The binder covered a surface of the endoribonuclease YbeY, from a Halobacteriovoraceae bacterium, that ran from a helix across several strands to the adjoining loops and mixed hydrophobic with charged side chains. All structures and effects described here were computed, and none was confirmed by experiment.

Target sequence: MNSFESYTTIKLMNDKSLNLDVFFENQLDLPDPIGTEDISELSSVCESFLEELISHELEDFQIFNLNLLLVDQTQIQEINKKYRDKDKVTDVLSFPQYEDLRGGSYQILAPEEELGDIIICYDVCRTQAKEHSLSFREEFLHLAVHGFLHICGYDHEISENEEKIMEELEEKLLLSMKKKKSRD

Starting binder sequence: MSERIKKLIKKFDKLAERRDIARIAGFSSKKYENQLIKIFNRMKNDLSEELFEKYKDKLMEVMND

A model of the two together, with the target as the first chain:
Amino acid sequence: MNSFESYTTIKLMNDKSLNLDVFFENQLDLPDPIGTEDISELSSVCESFLEELISHELEDFQIFNLNLLLVDQTQIQEINKKYRDKDKVTDVLSFPQYEDLRGGSYQILAPEEELGDIIICYDVCRTQAKEHSLSFREEFLHLAVHGFLHICGYDHEISENEEKIMEELEEKLLLSMKKKKSRD
Amino acid sequence: MSERIKKLIKKFDKLAERRDIARIAGFSSKKYENQLIKIFNRMKNDLSEELFEKYKDKLMEVMND
Repeated sequence: MNSFESYTTIKLMNDKSLNLDVFFENQLDLPDPIGTEDISELSSVCESFLEELISHELEDFQIFNLNLLLVDQTQIQEINKKYRDKDKVTDVLSFPQYEDLRGGSYQILAPEEELGDIIICYDVCRTQAKEHSLSFREEFLHLAVHGFLHICGYDHEISENEEKIMEELEEKLLLSMKKKKSRD
Repeated sequence: MSERIKKLIKKFDKLAERRDIARIAGFSSKKYENQLIKIFNRMKNDLSEELFEKYKDKLMEVMND
């Protein structure tokens, strides 16, 4: 099978040049509020977005891993203080492996690469969900999409134009997850 | 210094940061440490003596932590 499947042939038949695997990790002693299907849906939507963003830069089929970490207030405050110089609890932090995927300024070294880490605070997510009249799941996925766009290189703090672009992409990705769920 | 080596250095520094974050968050850092070793080995022969010692020391701190 591999002798019949060139990279070009695989792309034409599958219309796919990469795979994105999202790994959700939670070591809090709490009921798991996020199911396997939620992570699979998030991975599928983010993968489609990533394919559109970078497929033209790839020579071979590429696997990317993204880590999604659920932490408590103390942990995220410590991370925020150490790496953002802000001694405050926050809702989400993102730590991309590549500086900006939009510009093609990255180097692929292995068939499986890391995109980065998204860190979500359980307590803040729960509070914000109530404030927004959303389920924990809905708010969590919103924060995860927000963090994913940061992993790709978007930054709402650069300008009002960048903020609008990021907000529009967030809405697009979240709508895509709702459409896929309604088909099931 | 070549663009390839500059990119490898950036990748090392970001991965070391993410390794530390995983530890603060209570998760295993082993995959990050393995990747740091691989990156160092890919760049070490192309580094100046000063940069070689710097990144060797950074790697040893990670591995002894």

The binder's first helix lay along this surface, supported by the following loop and second helix. Each mutant was made from the running best and compared with it.

## Mutant 1

Binder Arg18, in the first helix, was changed to Tyr. The arginine had formed salt bridges with target Glu114 and Asp117 and a hydrogen bond with Gln97. Predicted binding was about the same, and the starting design stayed. Tyrosine lay against target Phe95, Glu114, Gly116 and Asp117 and hydrogen-bonded to the backbone of Phe95 and Gln97, perhaps compensating for the lost charge pairs.

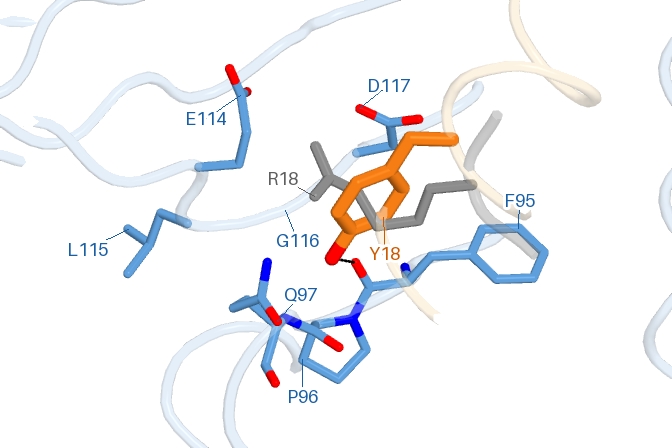
Arg18 to Tyr near target Phe95, Gln97, Glu114 and Asp117, with the old side chain gray, the new one orange and target residues blue. Each close-up shows one of several predicted models, with close polar atoms joined by dashes; some don't hold up in repeat predictions, and the text doesn't count them.

## Mutant 2

The binder substitutions were Lys14 to Leu, Ile24 to Asp and, in the second helix, Gln35 to Thr. These residues had respectively met target Gln97, rested against Glu78 and Ile79, and grazed Glu114. Predicted affinity fell, and the mutant was dropped. Leu14 still met Gln97, while Thr35 made no lasting contact. Asp24 took over bonds to target Lys82 and Tyr83 from binder Asp20. No single cause could be identified.

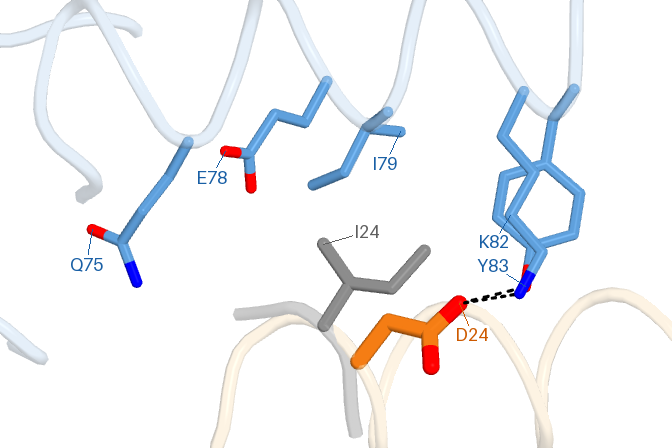
Ile24 to Asp near target Glu78, Ile79, Lys82 and Tyr83.

## Mutant 3

Binder Lys11, in the first helix, was changed to Gln. It had touched target Leu109, paired with Glu113 and hydrogen-bonded through its backbone to Gln97. The result was a predicted gain, making this the running best. Glutamine kept the backbone bond, met target Tyr98 and hydrogen-bonded to the backbone of Gln107. A shorter, neutral amide may have suited this loop better than a charge.

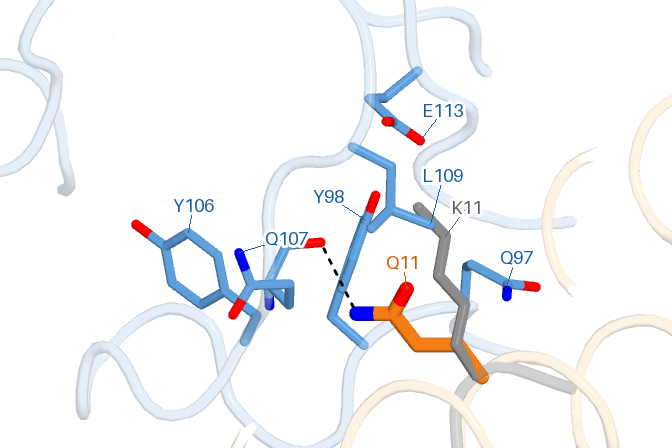
Lys11 to Gln near target Gln97, Tyr98, Gln107 and Glu113.

## Mutant 4

This mutant combined binder Lys7 to Phe, Leu15 to Phe and Ile39 to Val. In the first helix, Lys7 had touched target Tyr106 and Gln107, and Leu15 had brushed Gln97; Ile39, in the second, had met Leu109. The modelled interaction got stronger, and all three were carried forward. Phe7 nestled among target Tyr98, Tyr106, Gln107 and Leu109, Phe15 covered Gln97 and Glu114, and Val39 lost steady contact. Binder Gln11 shifted from Tyr98 and Gln107 to further hydrogen bonding with Gln97. The rings plausibly buried more surface, although individual contributions were not separated.

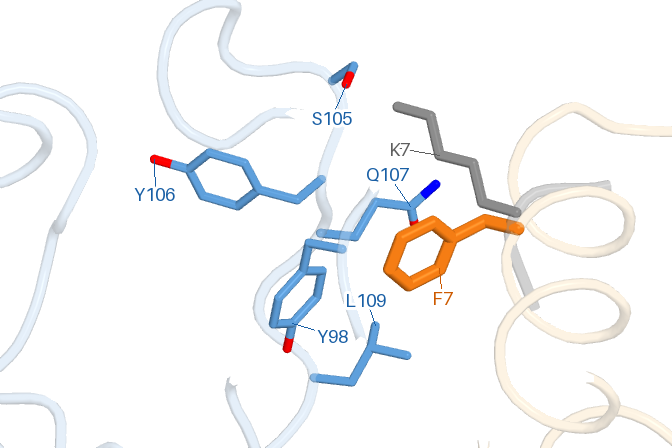
Lys7 to Phe near target Tyr98, Tyr106, Gln107 and Leu109.

## Mutant 5

Binder Ile24, which rested against Glu78 and Ile79 of the target helix, was changed to Asp alone. Predicted affinity hardly moved, and the isoleucine stayed. Asp24 again displaced binder Asp20 from target Lys82 and Tyr83, apparently relocating a salt bridge and hydrogen bond without net benefit.

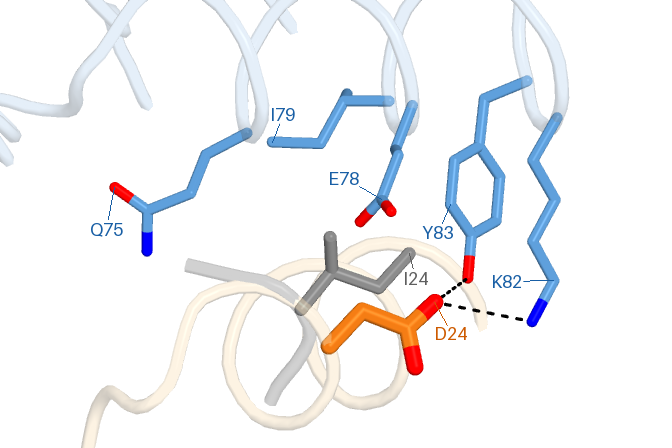
Ile24 to Asp beside target Ile79, Lys82 and Tyr83.

## Mutant 6

Binder Glu17, lying against target Tyr83 and Phe95 from the first helix, was changed to Ile. The substitution was predicted to be harmless but was not kept. Isoleucine met the same rings, suggesting that the glutamate's charge mattered little.

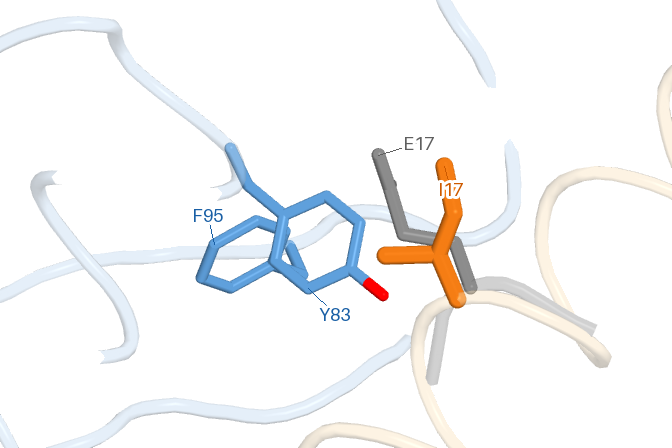
Glu17 to Ile near target Tyr83 and Phe95.

## Mutant 7

Binder Phe7, seated among target Tyr98, Tyr106, Gln107 and Leu109, was changed to Ile. Predicted binding was weaker, so Phe7 remained. Isoleucine reached only Gln107. Hydrophobicity alone seemed insufficient here, where the longer, flat ring could span the loop and meet its tyrosines.

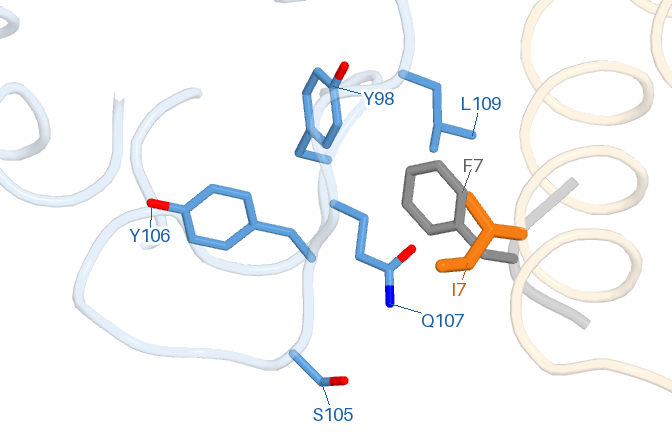
Phe7 to Ile near target Tyr98, Tyr106, Gln107 and Leu109.

## Mutant 8

Binder Ala25, whose backbone hydrogen-bonded to target Gln75 at the end of the first helix, was changed to Leu. The modelled interaction was essentially unchanged, and alanine was retained. Leucine kept that bond and reached target Val71, Ile79 and Ile119, but binder Asp20 lost its hold on Lys82 and Tyr83. The changes may have cancelled.

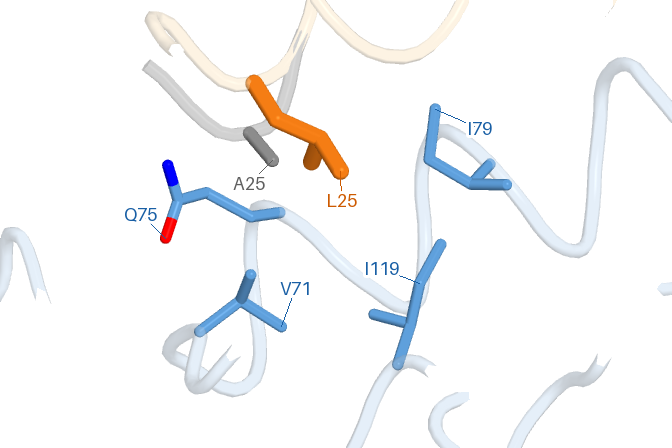
Ala25 to Leu near target Val71, Gln75, Ile79 and Ile119.

## Mutant 9

The binder's first helix received Asp20 to Asn, Ala22 to Phe and Ile24 to Asp. Asp20 had bonded to target Lys82 and Tyr83, Ala22 had no steady partner, and Ile24 had met Glu78 and Ile79. A large predicted loss followed, and the mutant was discarded. Asn20 merely leaned on Tyr83, while Asp24 assumed the bonds. Phe22 pressed against target Asn67, Leu69 and Asp117, and the salt bridges from binder Arg18 to Glu114 and binder Lys31 to Glu25 disappeared. Since Asp24 alone was tolerated, crowding by Phe22 was a plausible cause, though Asn20 or the combination could also have been responsible.

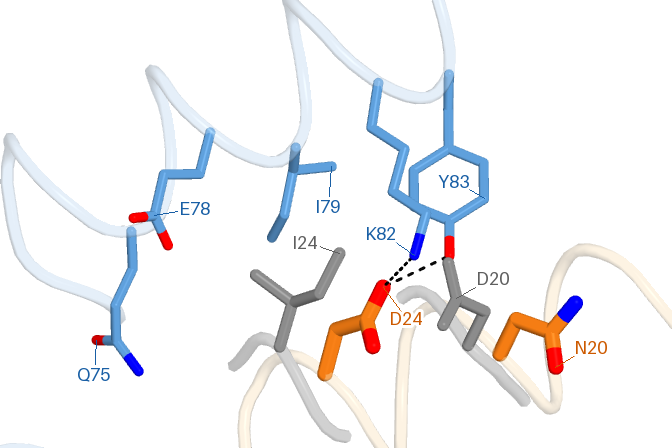
Asp20 to Asn and Ile24 to Asp near target Ile79, Lys82 and Tyr83.

## Mutant 10

Binder Phe52, in the third helix and without steady target contact, was changed to Lys. Predicted binding held level, and the running best stood. Lysine found no partner either, consistent with a position outside the interface.

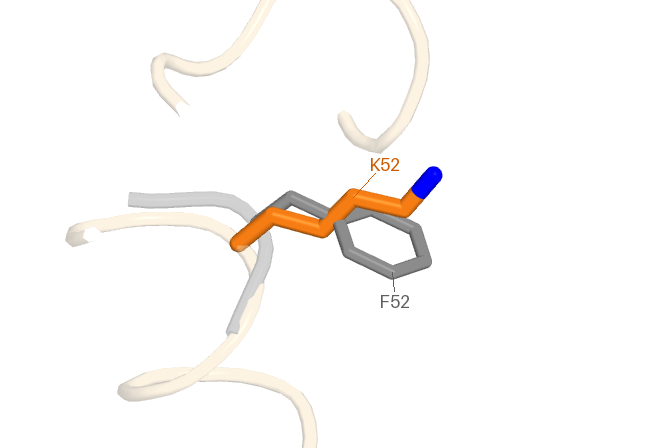
Phe52 to Lys, with no target residue near enough to be drawn.

## Mutant 11

Binder Tyr32, which touched and hydrogen-bonded to target Asp117 from the second helix, was changed to Lys. There was no clear predicted gain or loss, and tyrosine stayed. Lysine formed a salt bridge with Asp117, but neighbouring binder Lys31 lost its bonds to target Glu25 and Asn67, possibly offsetting it.

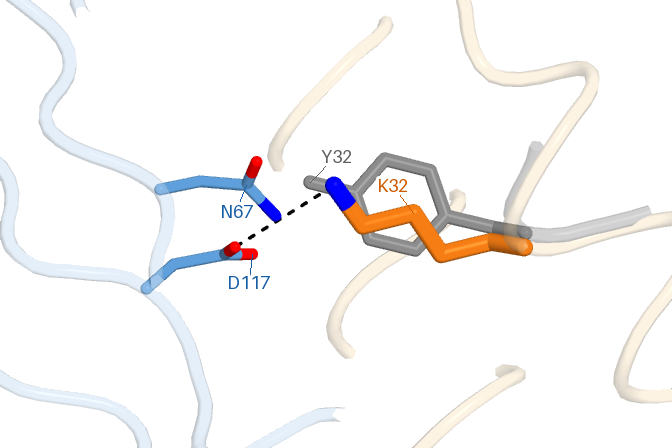
Tyr32 to Lys near target Asn67 and Asp117.

## Mutant 12

Binder Glu3, which only grazed target Gln107 at the start of the first helix, was changed to Arg. The charge reversal was predicted to be harmless and was not adopted. Arginine remained just as peripheral, probably too far out to matter.

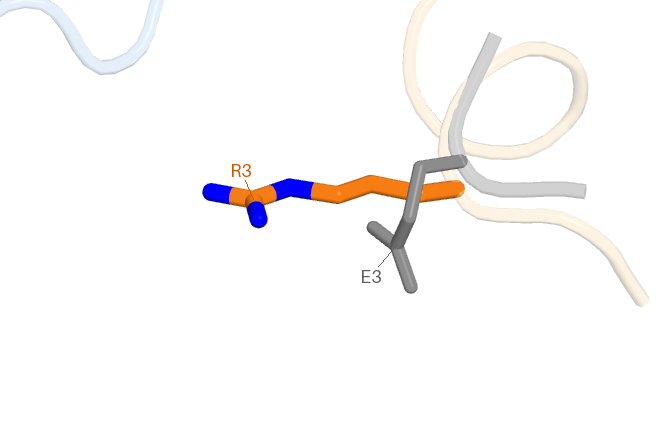
Glu3 to Arg, with no target residue close enough to appear.

## Mutant 13

Binder Arg4, also in faint contact with target Gln107, was changed to Tyr. Predicted affinity stayed much the same, leaving the running best in place. The ring only skimmed target Gln107 and Leu109 and presumably buried little surface.

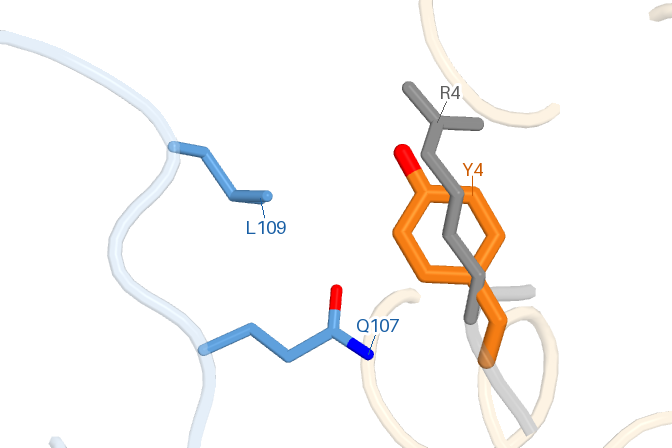
Arg4 to Tyr near target Gln107 and Leu109.

## Mutant 14

The binder substitutions were Phe15 to Asn, Glu17 to Leu and Arg42 to Met. Phe15 had covered target Gln97 and Glu114, Glu17 had met Tyr83 and Phe95, and Arg42, in the second helix, had touched Leu109. The modelled interaction got weaker, and none was kept. Leu17 and Met42 preserved those contacts, whereas Asn15 scarcely reached Gln97. Removal of the ring was the likeliest cause, although it was not tested alone.

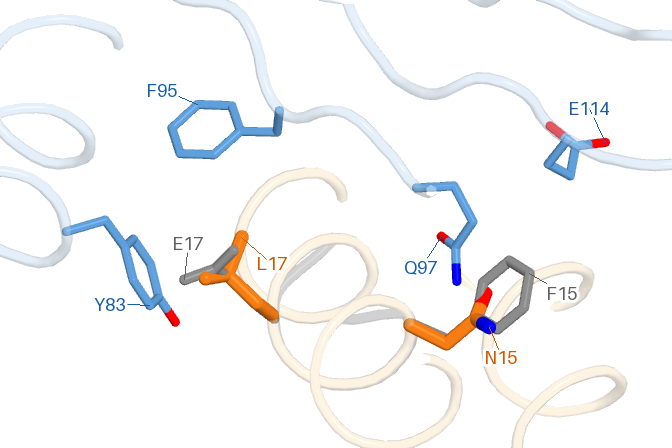
Phe15 to Asn and Glu17 to Leu near target Tyr83, Phe95, Gln97 and Glu114.

## Mutant 15

Binder Glu17, against target Tyr83 and Phe95, was changed to Met. Predicted binding was comparable, so glutamate remained. Methionine met the same rings, again suggesting that this site accepted varied side chains.

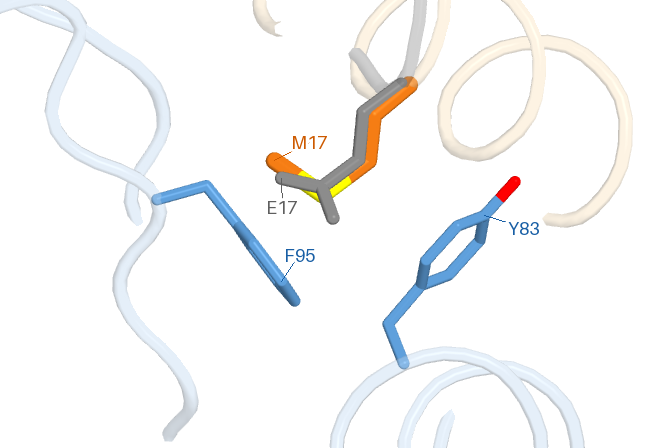
Glu17 to Met beside target Tyr83 and Phe95.

## Mutant 16

This mutant combined binder Arg4 to Gln, Arg18 to Lys and Phe27 to Tyr. Arg4 had grazed target Gln107, and Arg18 had bonded to Gln97, Glu114 and Asp117. Phe27, in the loop after the first helix, had lain against target Glu25, Asn26, Gln27 and Leu69. Together they were predicted to be harmful and were set aside. Gln4 stayed peripheral, and Tyr27 added hydrogen bonds to the target backbone, while binder Gly26 lost its bond to Gln27. Lys18 bonded to Gln97 and the backbone of Phe95 and Pro96 but formed neither salt bridge, which may have contributed.

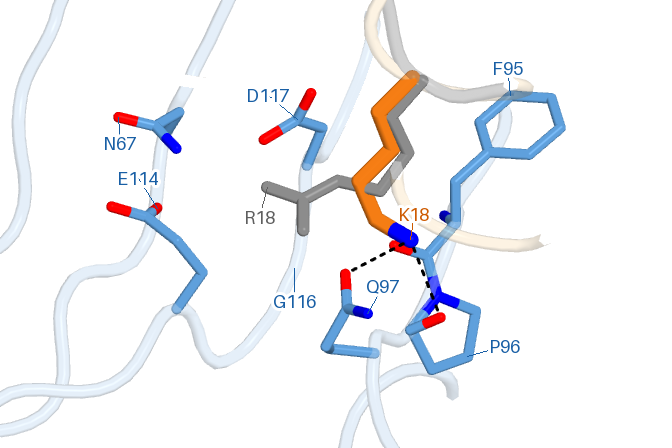
Arg18 to Lys near target Phe95, Pro96, Gln97, Glu114 and Asp117.

## Mutant 17

Binder Arg4 to Gln and Arg18 to Lys were combined with Ile24 to Leu. The arginines had the partners just described, and Ile24 had met target Glu78 and Ile79. Predicted affinity fell, and the running best was retained. Gln4 and Leu24 kept the old contacts, while Lys18 again lacked the salt bridges, making it the leading suspect, though never isolated. Tyrosine had been tolerated without those bridges, so lysine may have lacked the broad, flat group with which both arginine and tyrosine engaged target Glu114.

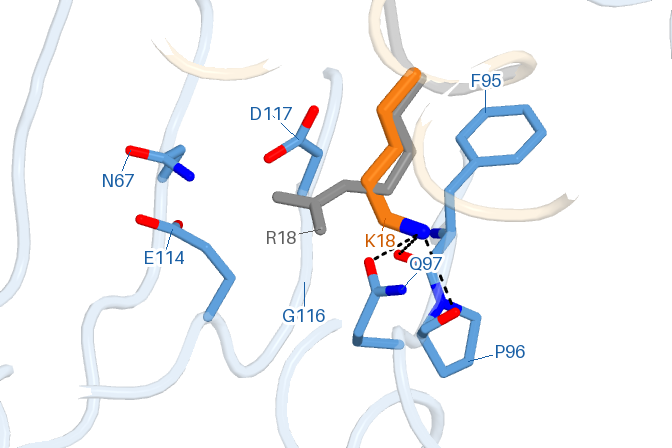
Arg18 to Lys beside target Gln97, Glu114, Gly116 and Asp117.

## The final design

The best design overall was mutant 4, carrying Lys7 to Phe, Lys11 to Gln, Leu15 to Phe and Ile39 to Val. Its predicted binding was far stronger than that of the start, and its interface was modelled with confidence.

Final binder sequence: MSERIKFLIKQFDKFAERRDIARIAGFSSKKYENQLIKVFNRMKNDLSEELFEKYKDKLMEVMND

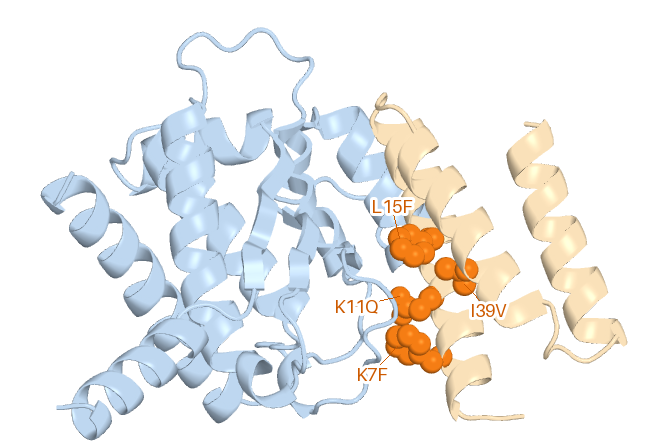
The final complex, with the target pale blue, the binder pale orange and side chains that differ from the start as orange spheres.

## What the predictions favored

The predictions favored an aromatic ring at binder position 7 against the target loop bearing Tyr98, Tyr106 and Leu109, glutamine at 11 near Gln97, and probably another ring at 15 over Gln97 and Glu114. Position 18 suited arginine or tyrosine facing target Glu114 and Asp117. An aspartate at 20, or alternatively 24, engaged target Lys82 and Tyr83. Binder Ile21, against target Ile79, Tyr83 and Phe95, and Phe27, against Leu69, supplied further hydrophobic contact, although neither was varied alone.

Binder positions 3, 4, 17, 25, 32 and 52 tolerated the single substitutions tried, without predicted benefit. The predictions argued against isoleucine at 7 and, less certainly because other changes came with them, against asparagine at 15, lysine at 18, and a bulky ring at 22 combined with asparagine at 20.